# Minibinder mutations against a Thioclava STAS/SEC14 domain-containing protein

Target sequence: MSDGFKILDGFPDPVLAVEAIGKVDAQAYETVLIPAIEDKLSALGKIKLLYIIGDSFDGFTLGAAWDDTKVGLTHLGDFSKIALVSDVEWIRLGMRAFAPMIPGEMRLFSLAERQQAEDWIAA

Starting binder: QKKRYYVIRIRVYDKDGNLVLYIEIFYDLDTGSYYTEYEMDDEDIVINTKDNPVIIDSYILEQ

Here is the predicted structure of the unmutated complex.
């Protein structure tokens, strides 16, 4: 419906599940994703991320200045598991490039594998 | 000087082939800290999966 992040229900703590919808901009990160991450971290200490980039995704809008906090780099160590669900090739390549920086477990899934991702992140 | 970085380089182009965003992330393999260098215009950039080629590569930088 509206662009940005949709927080998905039905996942047990400590899972944060989000879907990127339409064009995702800095405001979506600052007002939806980052606060959701920080709220769960404050309650739970370490969390799991299910990040879905589905068929309704239409790209990212980056602000005029790059800021590590706006793209979530400052939180990479706060996740015990990360599941990225995407068919977008450059996003999949980016995930592989970032793997050495991620101390937790990280897995990449296609959209056809979404259920596997949901099962894995909840386990 | 013994410095080892894992460097991630991200290049984003517009549909005419112009480079519109250049980012390097330097991850210190010994400490786990990082810093970012980037160059972009002061305007918003839309990265569309169809219109904006994104090239990501990485390498080890040793001193």
């Amino acid at each position: 419906m509206s662009d940005g992040f949709k927080i998905l229900d039905g996942f047990p703590d400590p899972v944060l599940a989000v879907e990127a919808i339409g064009k995702v901009d800095a405001q979506a990160y600052e007002t939806v994703l980052i606060p959701a991450i920080e709220d769960k971290l404050s309650a739970l200490g370490k969390i799991k991320l299910l990040y879905i980039i589905g068929d309704s995704f239409d790209g990212f809008t980056l602000g005029a200045a790059w800021d590590d906090t706006k793209v979530g780099l400052t939180h990479l160590g706060d996740f015990s598991k990360i599941a990225l669900v995407s068919d977008v090739e450059w996003i999949r390549l980016g995930m592989r490039a970032f793997a050495p920086m991620i101390p937790g477990e990280m897995r990449l899934f296609s959209l056809a594998e979404r259920q596997q991702a949901e099962d894995w992140i909840a386990a | 000087q013994k410095k080892r970085y894992y460097v991630i380089r991200i290049r984003v182009y517009d549909k005419d082939g112009n480079l519109v965003l250049y980012i390097e992330i330097f991850y210190d393999l010994d400490t786990g800290s990082y810093y970012t260098e980037y160059e972009m215009d002061d305007e918003d950039i839309v990265i569309n999966t169809k219109d904006n080629p994104v090239i990501i590569d990485s390498y080890i930088l040793e001193q």

All structures and effects on binding described here are computed rather than measured.

## Design 1

Q: After Y38K, is the binder predicted to attach to the target better than before?

A: Yes, it attaches better in the model, and this design becomes the parent sequence for the next mutations. On the binder's third strand, Lys38 lies against target Trp66, as Tyr38 did. Elsewhere, some contacts lapse, while binder Tyr6, Val20 and Ile23 reach target Met101, Leu62 and Thr69, respectively. A slimmer, flexible side chain may let the sheet settle differently.

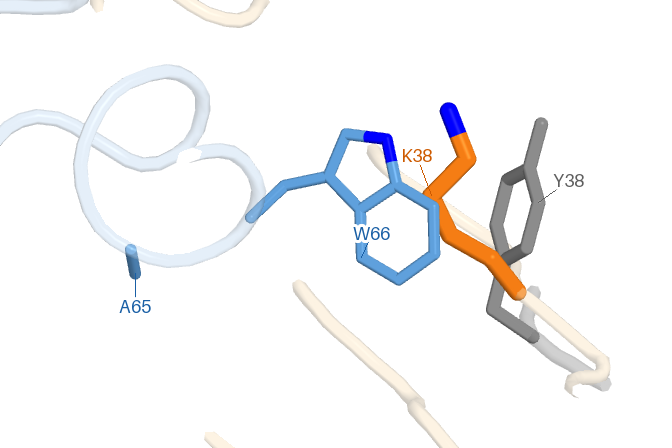
Y38K beside target Ala65 and Trp66, with the old side chain gray, the new one orange and target residues blue. These views use one predicted model apiece and draw its polar contacts as dashes; the text follows the consensus of the predictions, so the two can differ.

## Design 2

Q: Does E43L clear the bar of predicted binding at least as good as the parent sequence's?

A: No, it falls far short and is discarded. In a binder loop, Leu43 keeps the backbone hydrogen bonds that Glu43 made to target Leu62 and Gly63, and adds side-chain contact with Gly63. These contacts do not explain the drop.

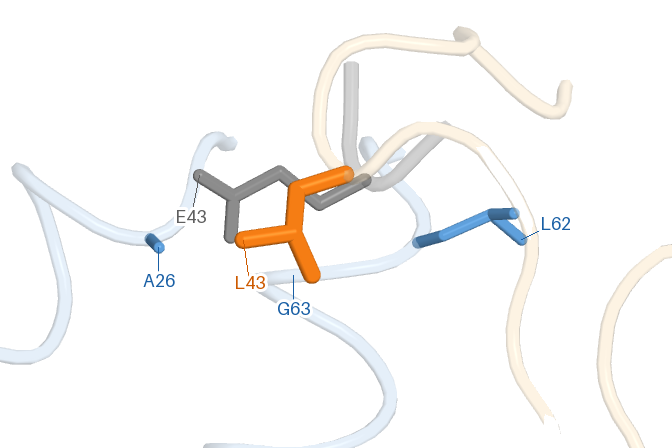
E43L with target Ala26, Leu62 and Gly63.

## Design 3

Q: Does I47L show enhanced predicted affinity over the parent sequence?

A: No, it is comparable, so Ile47 stays. Either residue in this binder loop pairs its backbone with target Phe60 and touches Leu62. Leucine also reaches target Trp90, without evident benefit. The two equally sized hydrophobic side chains seem interchangeable here.

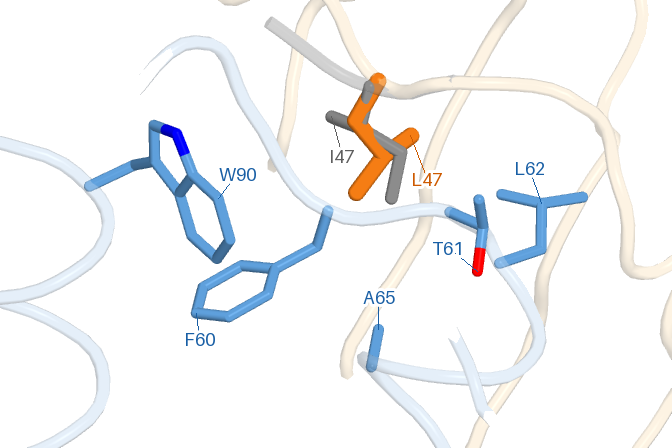
I47L with target Phe60, Thr61, Leu62, Ala65 and Trp90.

## Design 4

Q: Is I45A expected to let the binder engage the target more strongly?

A: No, about as strongly, and it is not kept. Alanine preserves both this loop position's backbone hydrogen bond to target Leu62 and its contact with that residue, while binder Met40 gains target Gly63. The backbone probably matters more here than isoleucine's bulk.

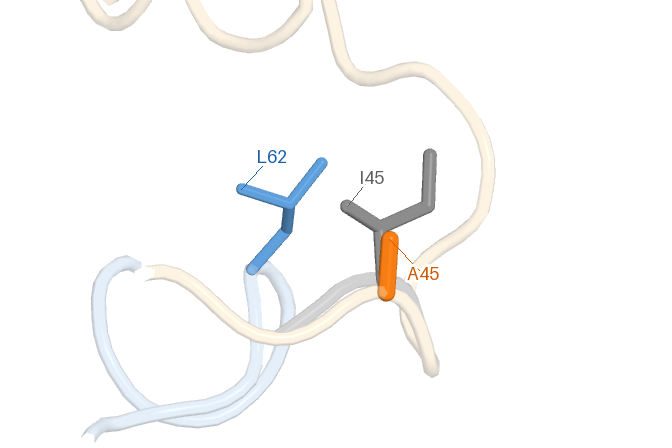
I45A beside target Leu62.

## Design 5

Q: Does I25Y undermine the parent sequence's predicted binding?

A: Yes, severely, so it is dropped. On the binder's second strand, Tyr25 retains isoleucine's contacts with target Thr69, Leu73 and Phe98, and even adds a hydrogen bond to Thr69. Binder Ile23 loses Thr69, however. A large ring with a polar tip may crowd this mostly hydrophobic spot between target helices.

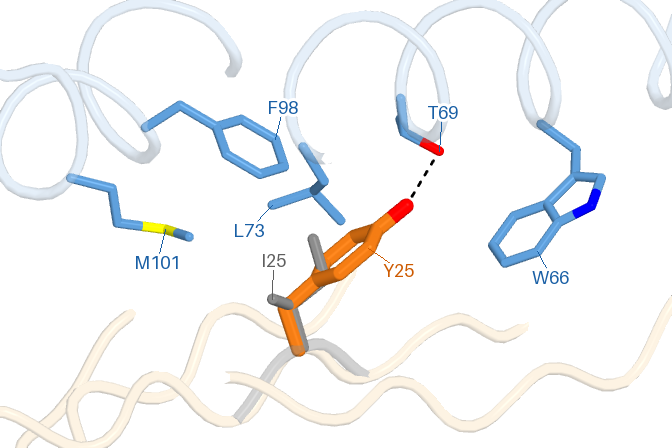
I25Y among target Trp66, Thr69, Leu73, Phe98 and Met101.

## Design 6

Q: With a budget only for predicted improvements, does I8R plus K38M qualify?

A: It doesn't; predicted binding falls sharply, and neither mutation is kept. Binder Ile8, on the first strand, had rested against target Ala97 and Phe98, and Lys38 against Trp66. The model now cannot place the binder reliably. Burying arginine's charge in a nonpolar patch is a plausible cause, but the two mutations cannot be separated.

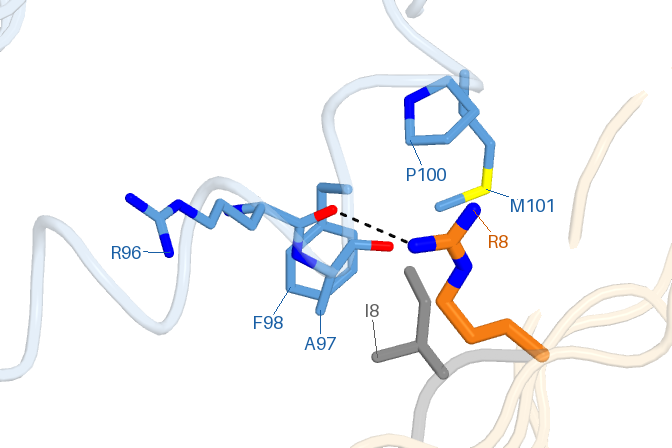
I8R with target Arg96, Ala97, Phe98, Pro100 and Met101.

## Design 7

Q: After V20G and I23R, is the binder predicted to attach better?

A: No, it attaches far less well in the model, and the parent sequence stands. Both sit on the binder's second strand. Gly20 gives up valine's contact with target Leu62, and Arg23 keeps target Trp66 but loses Thr69. Binder Tyr6, Lys38 and Met40 also shed contacts. Glycine may loosen the strand, or arginine may suit the hydrophobic surface poorly; either could be responsible.

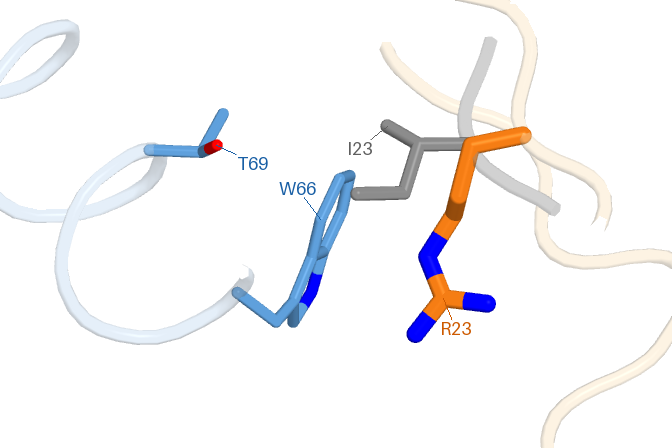
I23R beside target Trp66 and Thr69.

## Design 8

Q: Is V54L predicted to be at least as good as the parent sequence?

A: Yes, it matches it, but without a gain it is not adopted. On the binder's fourth strand, leucine leans on target Trp90 just as valine does, while binder Thr49 loses target Val88. The indole ring seems content with either aliphatic partner.

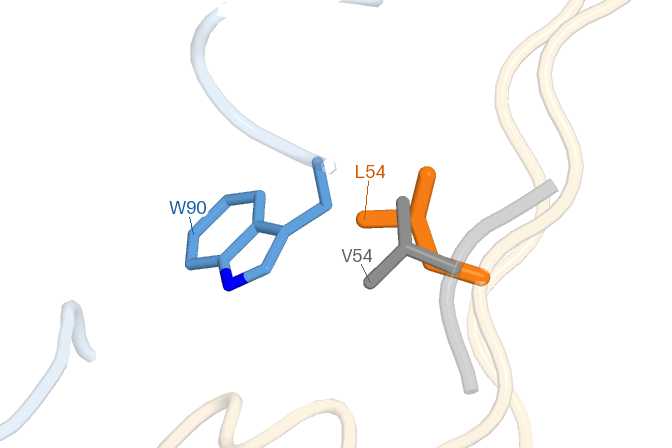
V54L beside target Trp90.

## Design 9

Q: Does I8V enhance predicted affinity over the parent sequence?

A: No, it is comparable, and the parent sequence is unchanged. Binder Val8 still touches target Ala97 but trades Phe98 for Met101. The shorter side chain apparently exchanges one hydrophobic contact for another of similar worth.

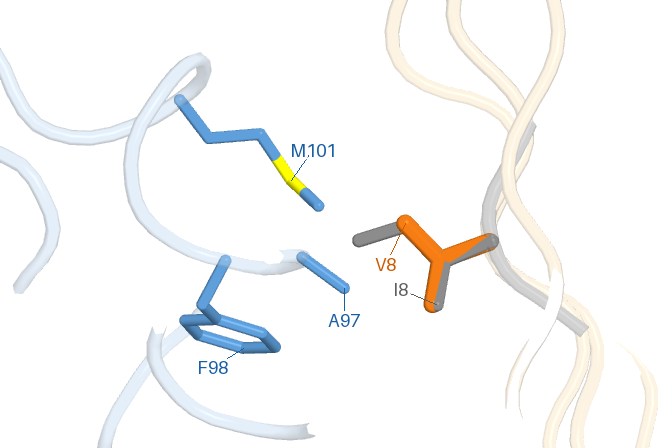
I8V with target Ala97, Phe98 and Met101.

## Design 10

Q: Is V54M expected to make the binder engage the target more strongly?

A: No, about as strongly, so Val54 remains. Binder Met54 maintains the contact with target Trp90, and binder Ile47 picks up contact with target Phe60. As with leucine, extra length at position 54 seems to add little.

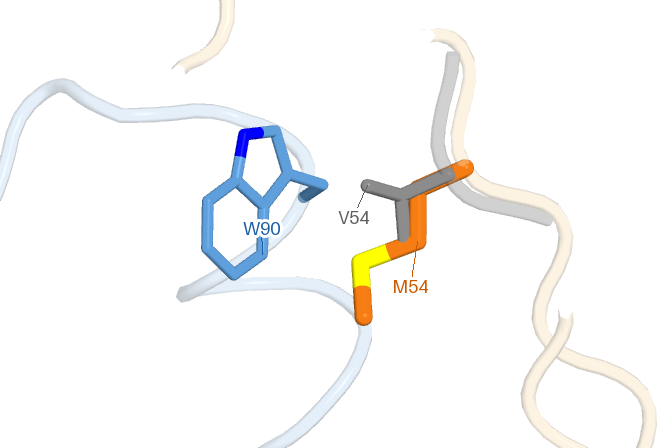
V54M beside target Trp90.

## Design 11

Q: Does I8V together with I25V undermine the parent sequence's predicted binding?

A: No, it builds on it, and this improved design becomes the parent sequence. Binder Val8 holds target Ala97 and Phe98 and adds Met101. Val25 keeps target Leu73 and Phe98, exchanging Thr69 for Met101. Binder Ile10 also reaches Phe98, and Glu43 gains a hydrogen bond to target Thr61, though Thr49 loses target Val88.

Since I8V alone made little difference, the gain likely comes from I25V or from the combination. Smaller side chains may let the sheet sit closer to the target's helices, consistent with tyrosine's poor showing at position 25.

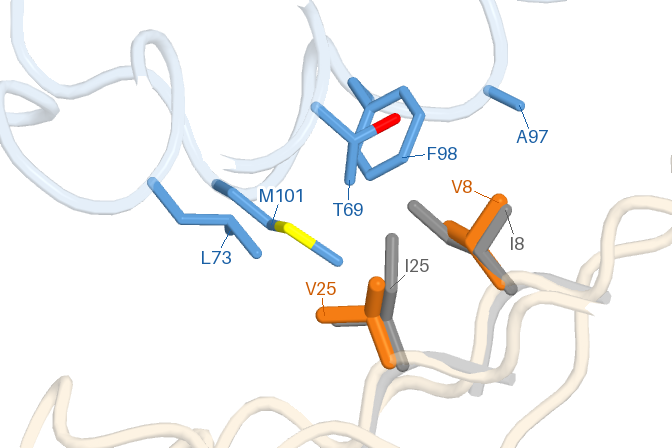
I25V and I8V with target Thr69, Leu73, Ala97, Phe98 and Met101.

## Design 12

Q: If only predicted improvements are worth making, does Y34F plus I47H qualify?

A: It doesn't; predicted binding drops steeply, and both are discarded. On the binder's third strand, Phe34 touches target Leu73 and Thr74 but lacks tyrosine's hydroxyl, which bonded to the Leu73 backbone. Binder Ile47 had paired with the target Phe60 backbone and contacted Leu62 and Trp90, whereas His47 only grazes the stretch from Asp58 to Leu62. Binder Glu43 also loses bonds to target Thr61 and Leu62. The loop seems to peel away, though neither mutation can be blamed alone.

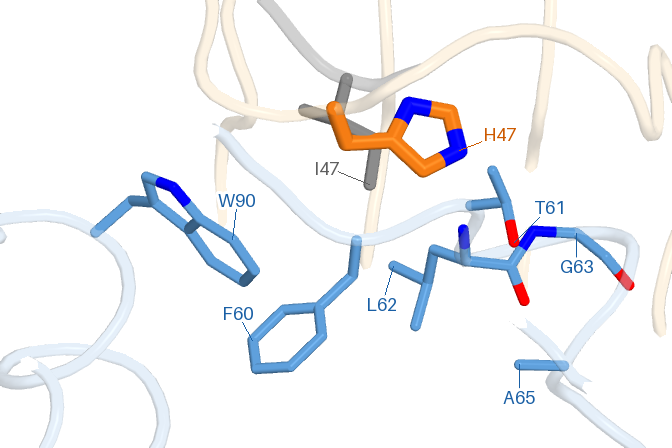
I47H with target Phe60, Thr61, Leu62, Gly63, Ala65 and Trp90.

## Design 13

Q: After Y27Q, is the binder predicted to attach better than the parent sequence?

A: No, it attaches less well in the model, so Tyr27 stays. On the binder's second strand, tyrosine spans target Leu76 and Met101, while glutamine reaches only Met101. Binder Tyr34 picks up Leu76, and contacts shift along the loop holding binder residues 43 to 47. The broad ring probably covers these nonpolar target residues better than a polar amide can.

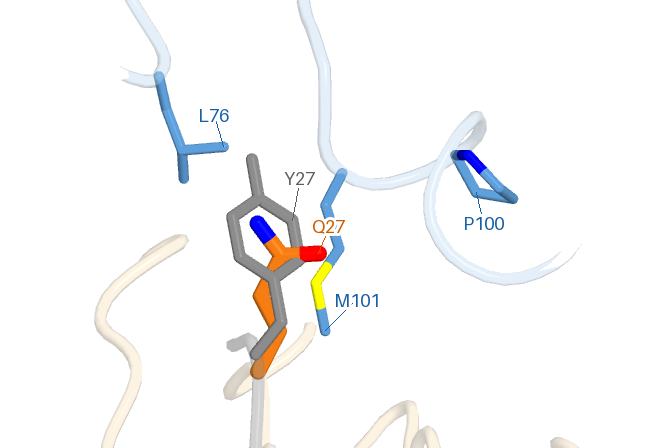
Y27Q with target Leu76, Pro100 and Met101.

## Design 14

Q: Does Q1H with E43P at least equal the parent sequence in predicted binding?

A: Yes, it matches it, though neither mutation is carried forward. The binder's first residue has no stable target contact in either form. Pro43 preserves the loop's backbone hydrogen bonds to target Thr61, Leu62 and Gly63, suggesting that they do not need glutamate's charge.

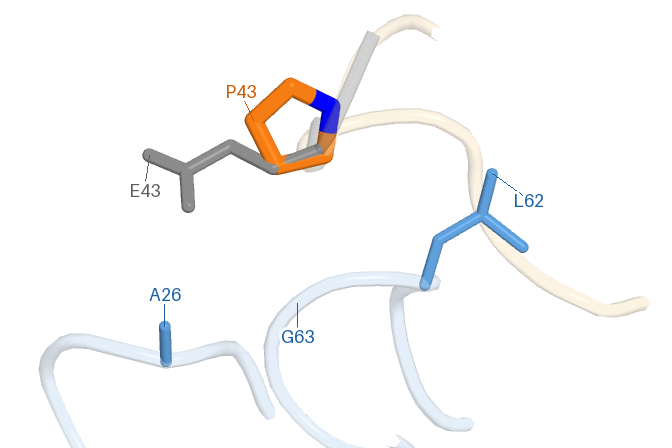
E43P with target Ala26, Leu62 and Gly63.

## Design 15

Q: Does V20I with T36I enhance predicted affinity?

A: No, it is comparable, and the parent sequence stands. Binder Ile20 meets target Leu62 as valine did. On the third strand, Ile36 keeps threonine's contact with target Trp66 and extends to Leu73. Both preserve a branched shape suited to strands, but the added hydrophobic bulk brings no net gain.

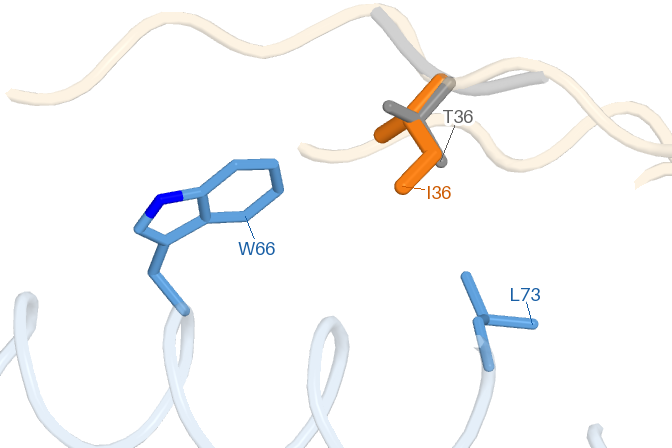
T36I beside target Trp66 and Leu73.

## Design 16

Q: Is E43N expected to let the binder engage the target more strongly?

A: No, about as strongly, so Glu43 is retained. Binder Asn43 keeps the backbone hydrogen bonds to target Thr61 and Gly63 but loses the one to Leu62, while binder Met40 gains Gly63. With asparagine and proline both tolerated, lost charge seems an unlikely explanation for leucine's result on the earlier parent sequence.

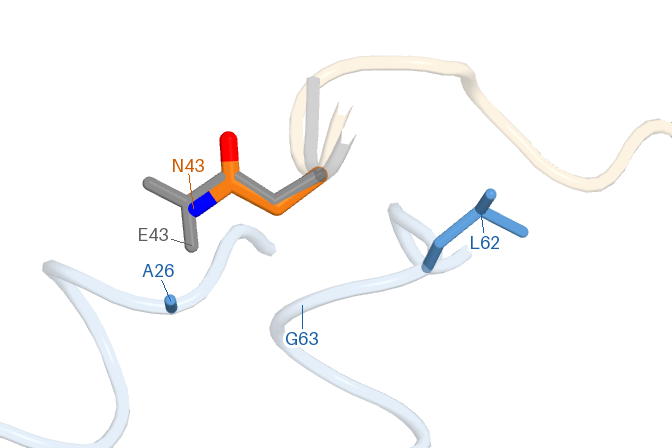
E43N with target Ala26, Leu62 and Gly63.

## What the predictions favor

Design 11, carrying I8V, I25V and Y38K, is the best overall. It is predicted to bind far better than the starting binder, with a confidently modelled interface.

Final binder: QKKRYYVVRIRVYDKDGNLVLYIEVFYDLDTGSYYTEKEMDDEDIVINTKDNPVIIDSYILEQ

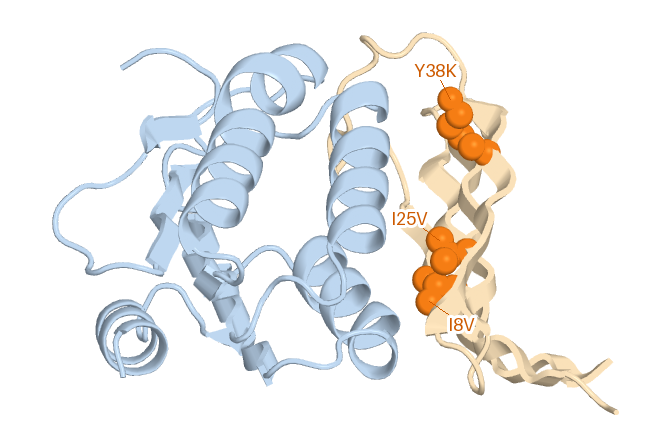
The whole final complex, with the target pale blue, the binder pale orange and side chains that differ from the start as orange spheres.

The predictions favor a compact hydrophobic sheet against target Leu73, Ala97, Phe98 and Met101, with valines at binder positions 8 and 25. Around them, binder Tyr27 covers target Leu76 and Met101, while Tyr6 and Tyr34 bond to the backbones of target Ala97 and Leu73. Beside target Trp66, binder position 38 favors lysine over tyrosine, with Ile23 and Thr36 also touching the ring.

Binder positions 43, 45 and 47 pair through their backbones with target Phe60 to Gly63. Position 43 accepts glutamate, proline or asparagine, 45 isoleucine or alanine, and 47 isoleucine or leucine. Target Trp90 meets binder Ile56 and accepts valine, leucine or methionine at 54.

The predictions argue against tyrosine at binder position 25, leucine at 43 and glutamine at 27, and against the pairs I8R/K38M, V20G/I23R and Y34F/I47H, whose individual effects remain unknown. They favor a close nonpolar fit with the backbone pairing intact, and show little reward for added bulk.